# Fitting a minibinder to a YbhB/YbcL family protein

How can a small protein cover exposed hydrophobic side chains while also satisfying the charges and backbone groups in the loops around them? That is the problem posed by this site on a YbhB/YbcL family Raf kinase inhibitor-like protein from Lactobacillaceae. All structures and effects on binding described here come from computation, not experiment.

Target sequence: MQIQVPFALPNLPDEYGINQPADELIDGINLRSFPFTVTDLPKAAVTVAFSLIDHDTIPVVGFSWIHWLGANLPVTAGQVVVPDNASQTATFTQGTNTLPMIIDQIHQPTAFKQRGYDLTKHYAGPRPRGGVHAYRLTVTAVDTTLPVTSGYLYNEFLRMVEGHAVAQTHVNLLYAKK

Starting 64-residue minibinder: MTLEEVLQKLKEHLYHYYKIKDFEVLELAQEGGRYYLRIKDDQGDIILFAIIVRDGRVRIIDSE

A model of the two together, with the target as the first chain:
Amino acid sequence: MQIQVPFALPNLPDEYGINQPADELIDGINLRSFPFTVTDLPKAAVTVAFSLIDHDTIPVVGFSWIHWLGANLPVTAGQVVVPDNASQTATFTQGTNTLPMIIDQIHQPTAFKQRGYDLTKHYAGPRPRGGVHAYRLTVTAVDTTLPVTSGYLYNEFLRMVEGHAVAQTHVNLLYAKK
Amino acid sequence: MTLEEVLQKLKEHLYHYYKIKDFEVLELAQEGGRYYLRIKDDQGDIILFAIIVRDGRVRIIDSE
């Protein structure tokens, strides 16, 4: 099982993170997800799930930062294709990222509150404070469709996938704020 | 901790980590010891923060 990207590893292109003009961002956050394809999936695989997590935030904020969660992507012809900007343009189950830690759902103006809510269930691009961070894309081949819906929490996914993971792989995508 | 003290801590944080000298508070909300801020820095960039005040300590969480 392999992860393929249409760009040179290990670097995530600028287009998928903070290194864009402010008018290409929502509240300083890039919503455009990068493309990837999962190939050579086990015959037992029915769906794919993935997580994009920055563990290099632990020394900065005290916890890992979840940038993107996806689940129940159907395997077709031994592969899963995730196109450019799929987080905004495709229909698949997406989990809750870490943005709820910094977006107040109660006291914000309606437009900001609604926009912040949308941001919490999709791709939120890298915004490293300093240095190069490794954004770990982990892909799990799953032998069933999991009983999760959009907005699921990562701990719910980990409980539900227990006993159903048949393969797992990862790549590290490096990104630094210019 | 007062709002003025919280904003002073944010000012120190922005200068220390980002060399940002000035910012404009665009939106602020408070829920107990937690502050939610949307600011515009001196380069025009929008930045989101949560500031947690607990037991006399301040924790600033930037969007990552």

Each variant is built on the parent sequence, meaning the best design so far, and is compared with it. Substitutions always refer to the binder.

## The helix, the first two strands and the tail

What does H13Y/Y36F do in the binder's helix and second strand?

Prediction: A large predicted gain follows, and both substitutions enter the parent sequence. Binder Tyr36 lies against target Ile102, Ile103 and Asp104. Phe36 keeps both isoleucines and trades the aspartate for target Ile106 and Phe112, surroundings that plausibly suit a ring without a hydroxyl. Position 13 only grazes the target with either side chain, while binder Glu27 gains hydrogen bonds to the target backbone at Ala111 and Phe112. Neither substitution can be credited alone.

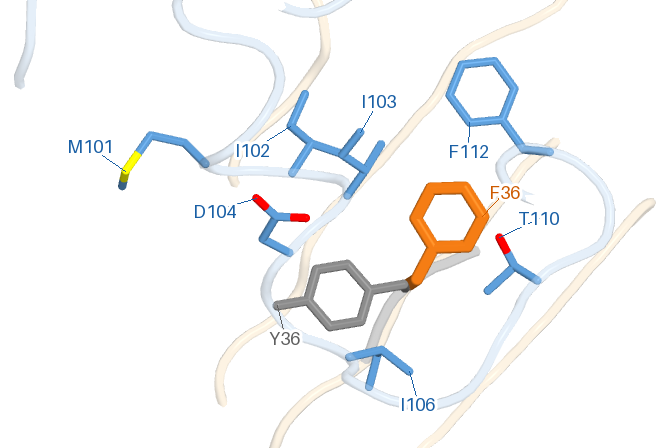
Y36F is shown with the old side chain in gray, the new one in orange and target residues, including Ile102, Ile106 and Phe112, in blue. The close-ups each come from a single predicted structure, whose polar contacts are dashed; only those that persist from model to model count as bonds in the text.

How does E64Q, which neutralizes the last side chain of the tail, affect the complex?

Prediction: It is computed to be favorable and is carried forward. Like Glu64, binder Gln64 touches target Thr57 and Trp65 and shares a backbone hydrogen bond with target Arg127. It exchanges contact with target Arg129 for Val61. The amide probably helps by removing a negative charge from beside target Asp54.

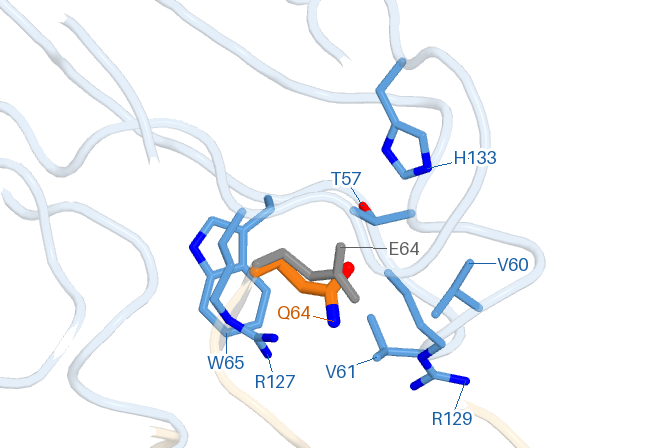
E64Q is shown among target Thr57, Val61, Trp65 and Arg127.

What happens with E31V on the first strand?

Prediction: The variant scores below the parent sequence. Binder Glu31 rests against target Ile106 and hydrogen bonds to the target's His107 side chain and the backbone of His107 and Gln108. Valine still touches His107, but its side chain cannot form those bonds, which likely explains the loss.

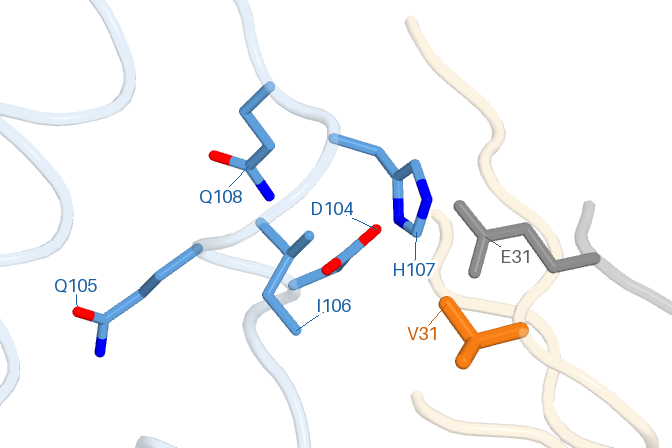
E31V appears beside target Ile106, His107 and Gln108.

What about Y17S/E31K, which shrinks a helix residue and reverses the charge at position 31?

Prediction: Predicted binding is much weaker. Binder Ser17 retains little of the tyrosine's contact with target Arg129. Lys31 merely brushes target Ile106 and loses the glutamate's hydrogen bonds, as might be expected when a donor replaces an acceptor. Either change could contribute.

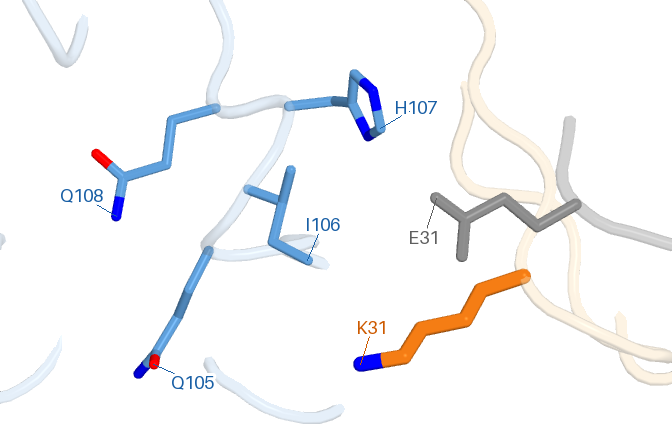
E31K is drawn with target Gln105 through Gln108.

How does the tail respond to the longer side chain of S63Q?

Prediction: The substitution is predicted to destabilize the complex. Binder Ser63 hydrogen bonds to target Arg127 through both side chain and backbone. Glutamine instead bonds to the backbone of target Gly28 and leans on Ile102 and Arg127, apparently a poor exchange.

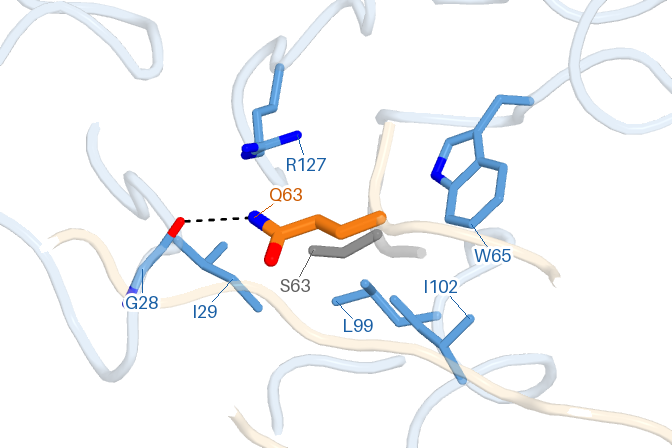
S63Q is shown near target Gly28, Ile102 and Arg127.

What follows from F49R/Q64K, which adds positive charges to the third strand and tail?

Prediction: The predicted loss is large, and the binder cannot be placed reliably on the target. In the parent sequence, Phe49 hardly reaches target Ile102, while Gln64 lies against target Thr57, Val61 and Trp65. Arginine might disturb the binder's own fold, but the two effects cannot be separated.

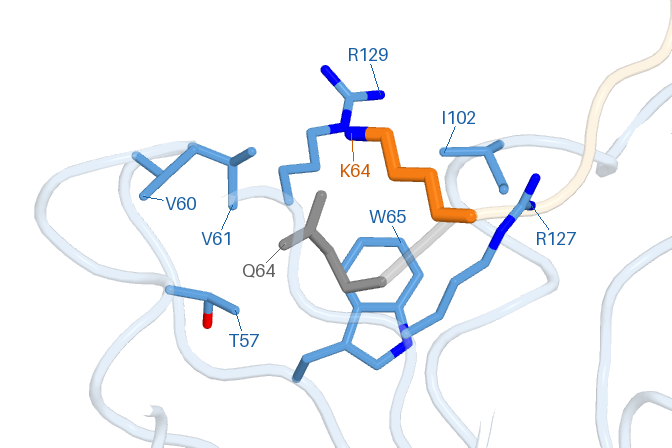
Q64K appears with target Thr57, Trp65, Arg127 and Arg129.

How does Y18R/E31I fare in the helix and first strand?

Prediction: It scores far below the parent sequence. Binder Tyr18 hydrogen bonds to target Arg127 and touches Arg129. Arginine keeps the latter contact but brings positive charge near target Arg127 and Lys177. Binder Ile31 meets target Asp104 and forfeits the glutamate's hydrogen bonds. Repulsion and lost bonding may both matter.

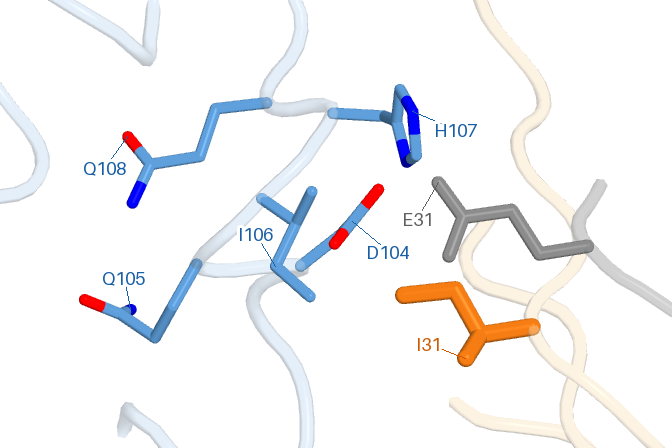
E31I is shown beside target Asp104, His107 and Gln108.

## The third strand

What is the effect of F49D, an acid in place of an aromatic ring?

Prediction: It is computed to be highly unfavorable, and no dependable bound arrangement emerges. Binder Phe49 only skims target Ile102, so lost interface contact explains little. Since both charged replacements accompany large losses, this position may need a nonpolar residue to support the binder's fold.

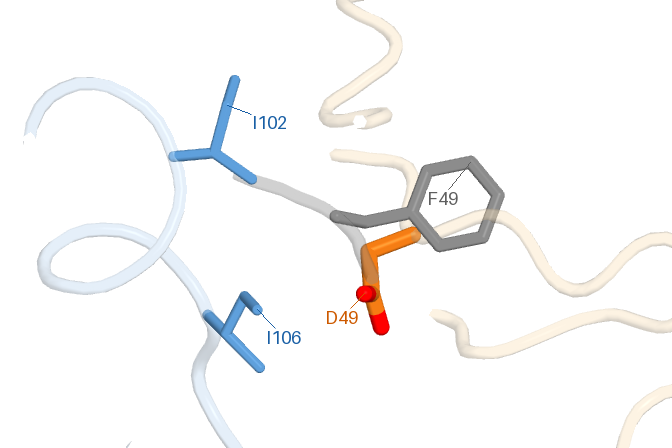
F49D is drawn with target Ile102 and Ile106.

What does removing one carbon through I46V do?

Prediction: Predicted binding is essentially unchanged, and the parent sequence keeps Ile46. Both side chains rest against target Asp27, suggesting that the extra carbon adds little.

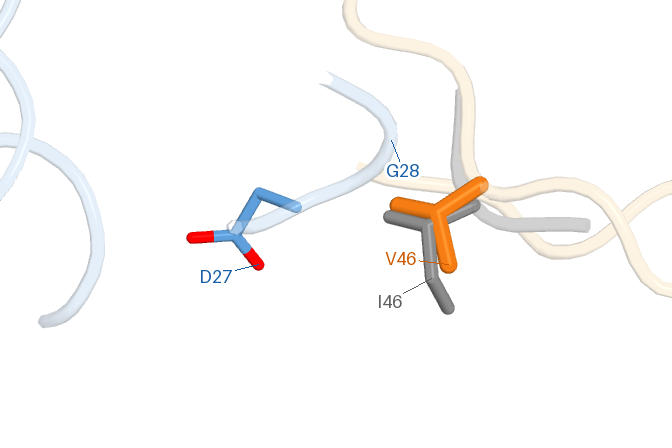
I46V appears next to target Asp27 and Gly28.

And I52R, farther along the strand?

Prediction: A large predicted loss results. Binder Ile52 sits against target Gln105, whereas arginine finds no lasting partner. Binder Glu27 also loses its hold on target Thr110 and Ala111, so the long, charged side chain may shift how the sheet sits.

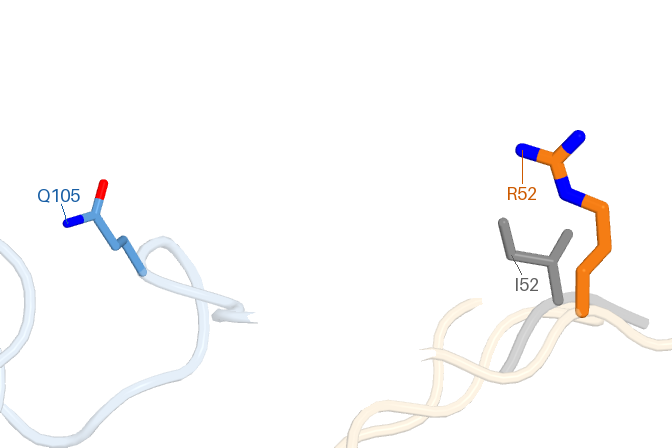
I52R is shown with target Gln105.

## The target's loops and hydrophobic patch

How does D62L on the fourth strand change matters?

Prediction: It is predicted to destabilize the complex greatly. Binder Asp62 forms salt bridges with target Arg127 and Arg129, while leucine simply lies against Arg129. Binder Glu27 also loses its bonds to the target backbone. An acid seems better suited than a hydrocarbon to this positively charged neighborhood.

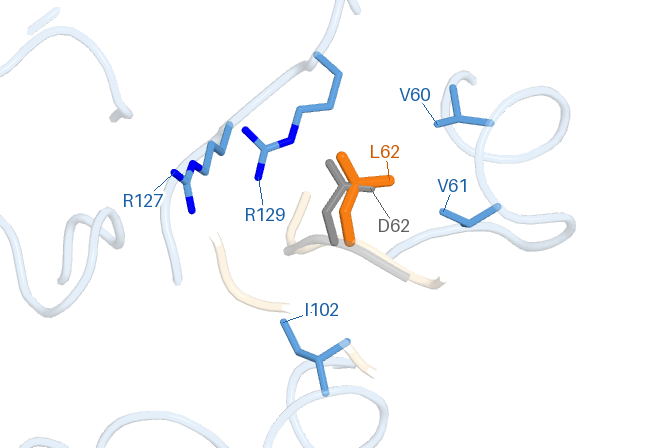
D62L is drawn near target Val60, Arg127 and Arg129.

What comes of E31H/S63T, which keeps both positions polar?

Prediction: Predicted binding is weaker. Binder His31 hydrogen bonds to target Asp104 and His107 but lacks the glutamate's bonds to the loop backbone. Binder Thr63 keeps the backbone bond to target Arg127 and touches Ile29 and Ile102, yet loses serine's side-chain bond. Polarity alone appears insufficient, though each substitution's share is unknown.

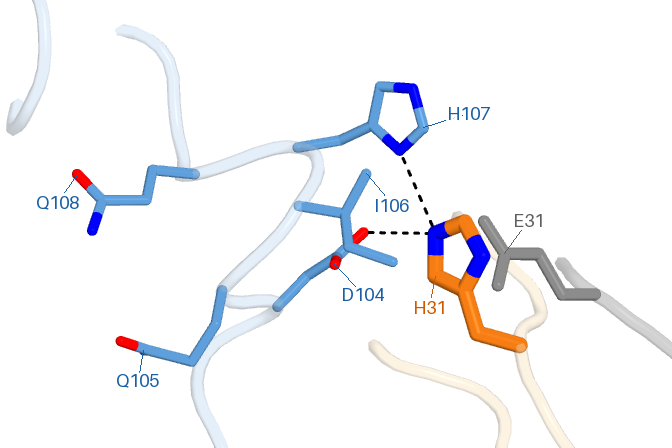
E31H appears alongside target Asp104, His107 and Gln108.

What if Y18A/I52S shortens side chains in the helix and third strand?

Prediction: The pair is computed to be strongly unfavorable and leaves the binder's placement uncertain. It removes the tyrosine that engages target Arg127 and Arg129 and the isoleucine that meets target Gln105. Losing either contact, or loosening the binder's fold, could be responsible.

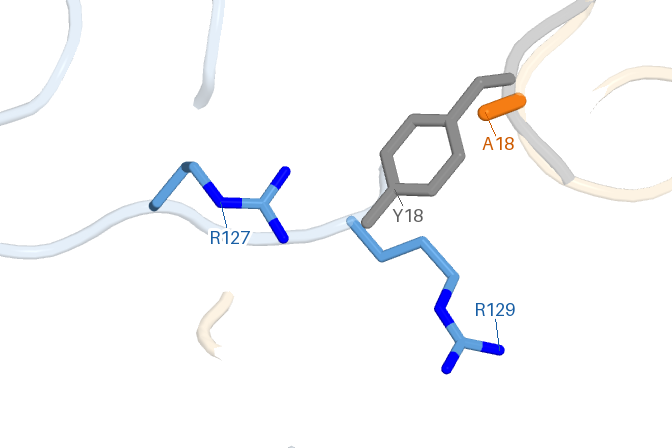
Y18A is shown with target Arg127 and Arg129, the variant overlaid on the pose of the parent sequence.

How does F36S play out on the second strand?

Prediction: It scores below the parent sequence. Binder Phe36 covers target Ile102, Ile106 and Phe112. Serine gains a hydrogen bond to the backbone of Ile102, which apparently cannot repay the lost hydrophobic contact.

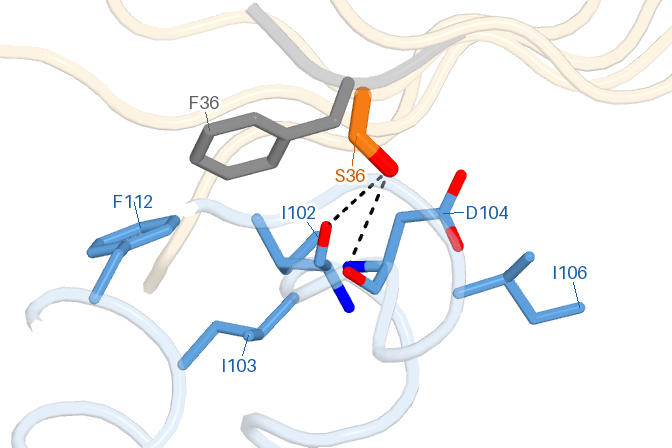
F36S is drawn among target Ile102, Ile106 and Phe112.

## The third and fourth strands and their neighbors

What does the smaller, nonpolar side chain of F49V do?

Prediction: It brings a predicted gain and joins the parent sequence. Like phenylalanine, valine scarcely reaches target Ile102, so direct contact does not explain the result. Elsewhere, binder Tyr17 now meets target Val60, binder Leu48 meets target Ile102, and the backbone bond of binder Ser63 moves from target Arg127 to Arg129. Less bulk may let the binder settle differently while keeping this position hydrophobic.

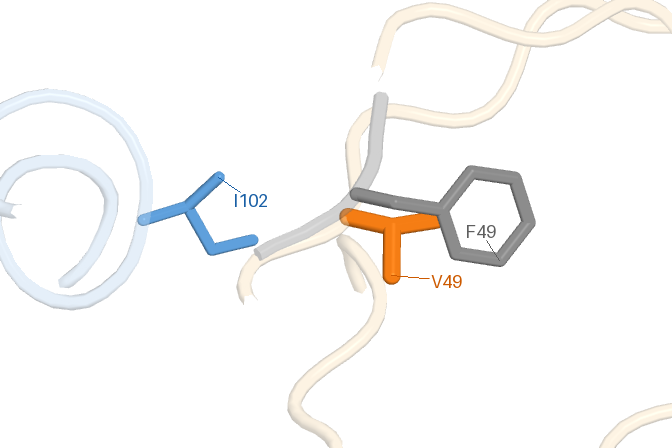
F49V appears with target Ile102.

What happens when D62W/Q64H places rings in the fourth strand and tail?

Prediction: Predicted binding is far weaker. Binder Trp62 exchanges the salt bridge to target Arg129 for contact with Val60. Binder His64 keeps most of the glutamine's contacts, swapping target Val61 for Val60. The first strand also loses contacts with target Ile106 and Gln108, suggesting that the combined bulk displaces the binder.

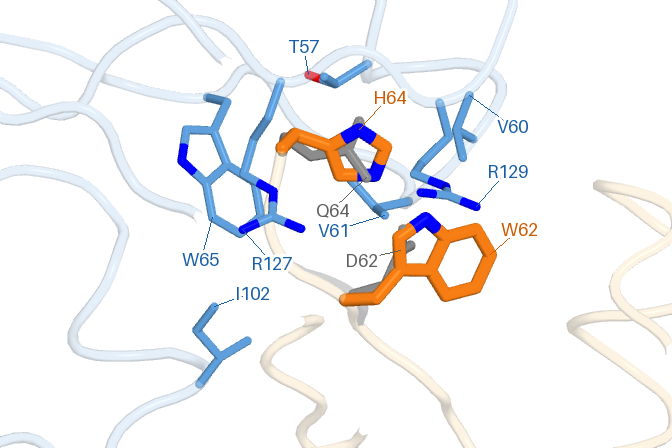
D62W/Q64H is shown amid target Val60, Trp65, Arg127 and Arg129.

How does L48F on the third strand compare?

Prediction: The variant scores far below the parent sequence. Binder Phe48 retains leucine's contacts with target Ile102 and Phe112 and adds Asp27 and Ile29. However, the first strand again loses contacts with target Ile106 and Gln108. The ring may act as a wedge, gaining local contact at the expense of the wider fit.

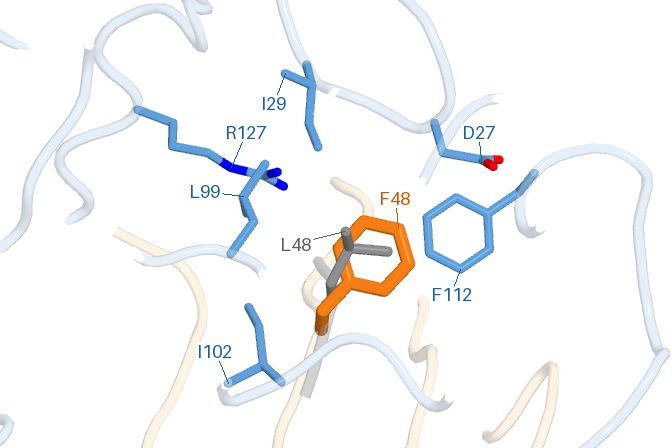
L48F is drawn with target Asp27, Ile29, Ile102 and Phe112.

What results from Y13R/D62E in the helix and fourth strand?

Prediction: The pair is computed to be about neutral and is not carried forward. Binder Arg13 hydrogen bonds to the backbone of target Val60, which tyrosine only brushes. Binder Glu62 keeps the negative charge but loses the salt bridge to target Arg129. The effects may cancel, or both may be small.

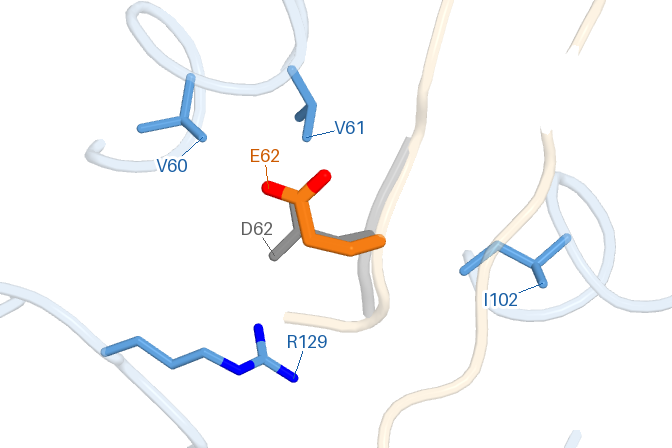
D62E appears near target Val60, Val61, Ile102 and Arg129.

## The interface as a whole

The best design of the series carries H13Y/Y36F/F49V/E64Q, and its predicted binding is far stronger than that of the starting minibinder.

Final sequence: MTLEEVLQKLKEYLYHYYKIKDFEVLELAQEGGRYFLRIKDDQGDIILVAIIVRDGRVRIIDSQ

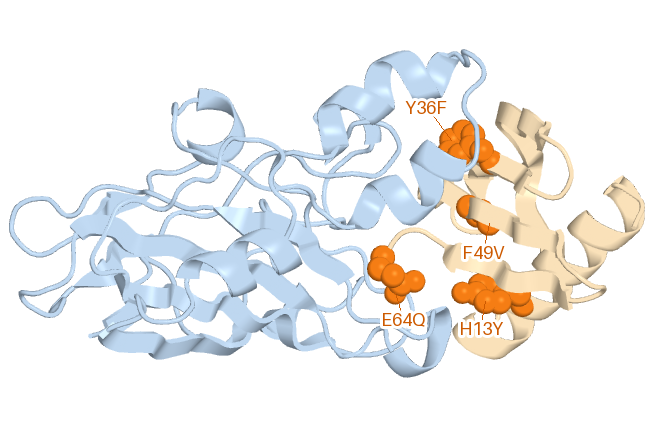
The final complex is shown with the target in pale blue, the binder in pale orange and side chains that differ from the start as orange spheres.

What does this target want from a binder?

The predictions favor well-sized hydrophobic side chains over target Ile102, Ile106 and Phe112, notably binder Phe36 and Leu48, with binder Ile52 against target Gln105. Binder position 49 does best with the small, nonpolar valine, despite making almost no contact.

Around that patch, they favor specific polar partners: binder Glu31 for the target loop at His107 and Gln108, binder Ser63 for target Arg127, and an acid at position 62, where aspartate reaches target Arg129. Neutral Gln64 is preferred to glutamate at the binder's end. Binder Tyr17 and Tyr18 seem worth keeping, although neither is changed in isolation, while position 46 tolerates isoleucine or valine.

The predictions disfavor charge at binder position 49, arginine at 52, hydrophobic replacements at 31 or 62, serine at 36, and extra bulk at 48 or 63. Many unfavorable variants also lose contacts along the binder's first strand, so a new local contact should be weighed against what it costs elsewhere.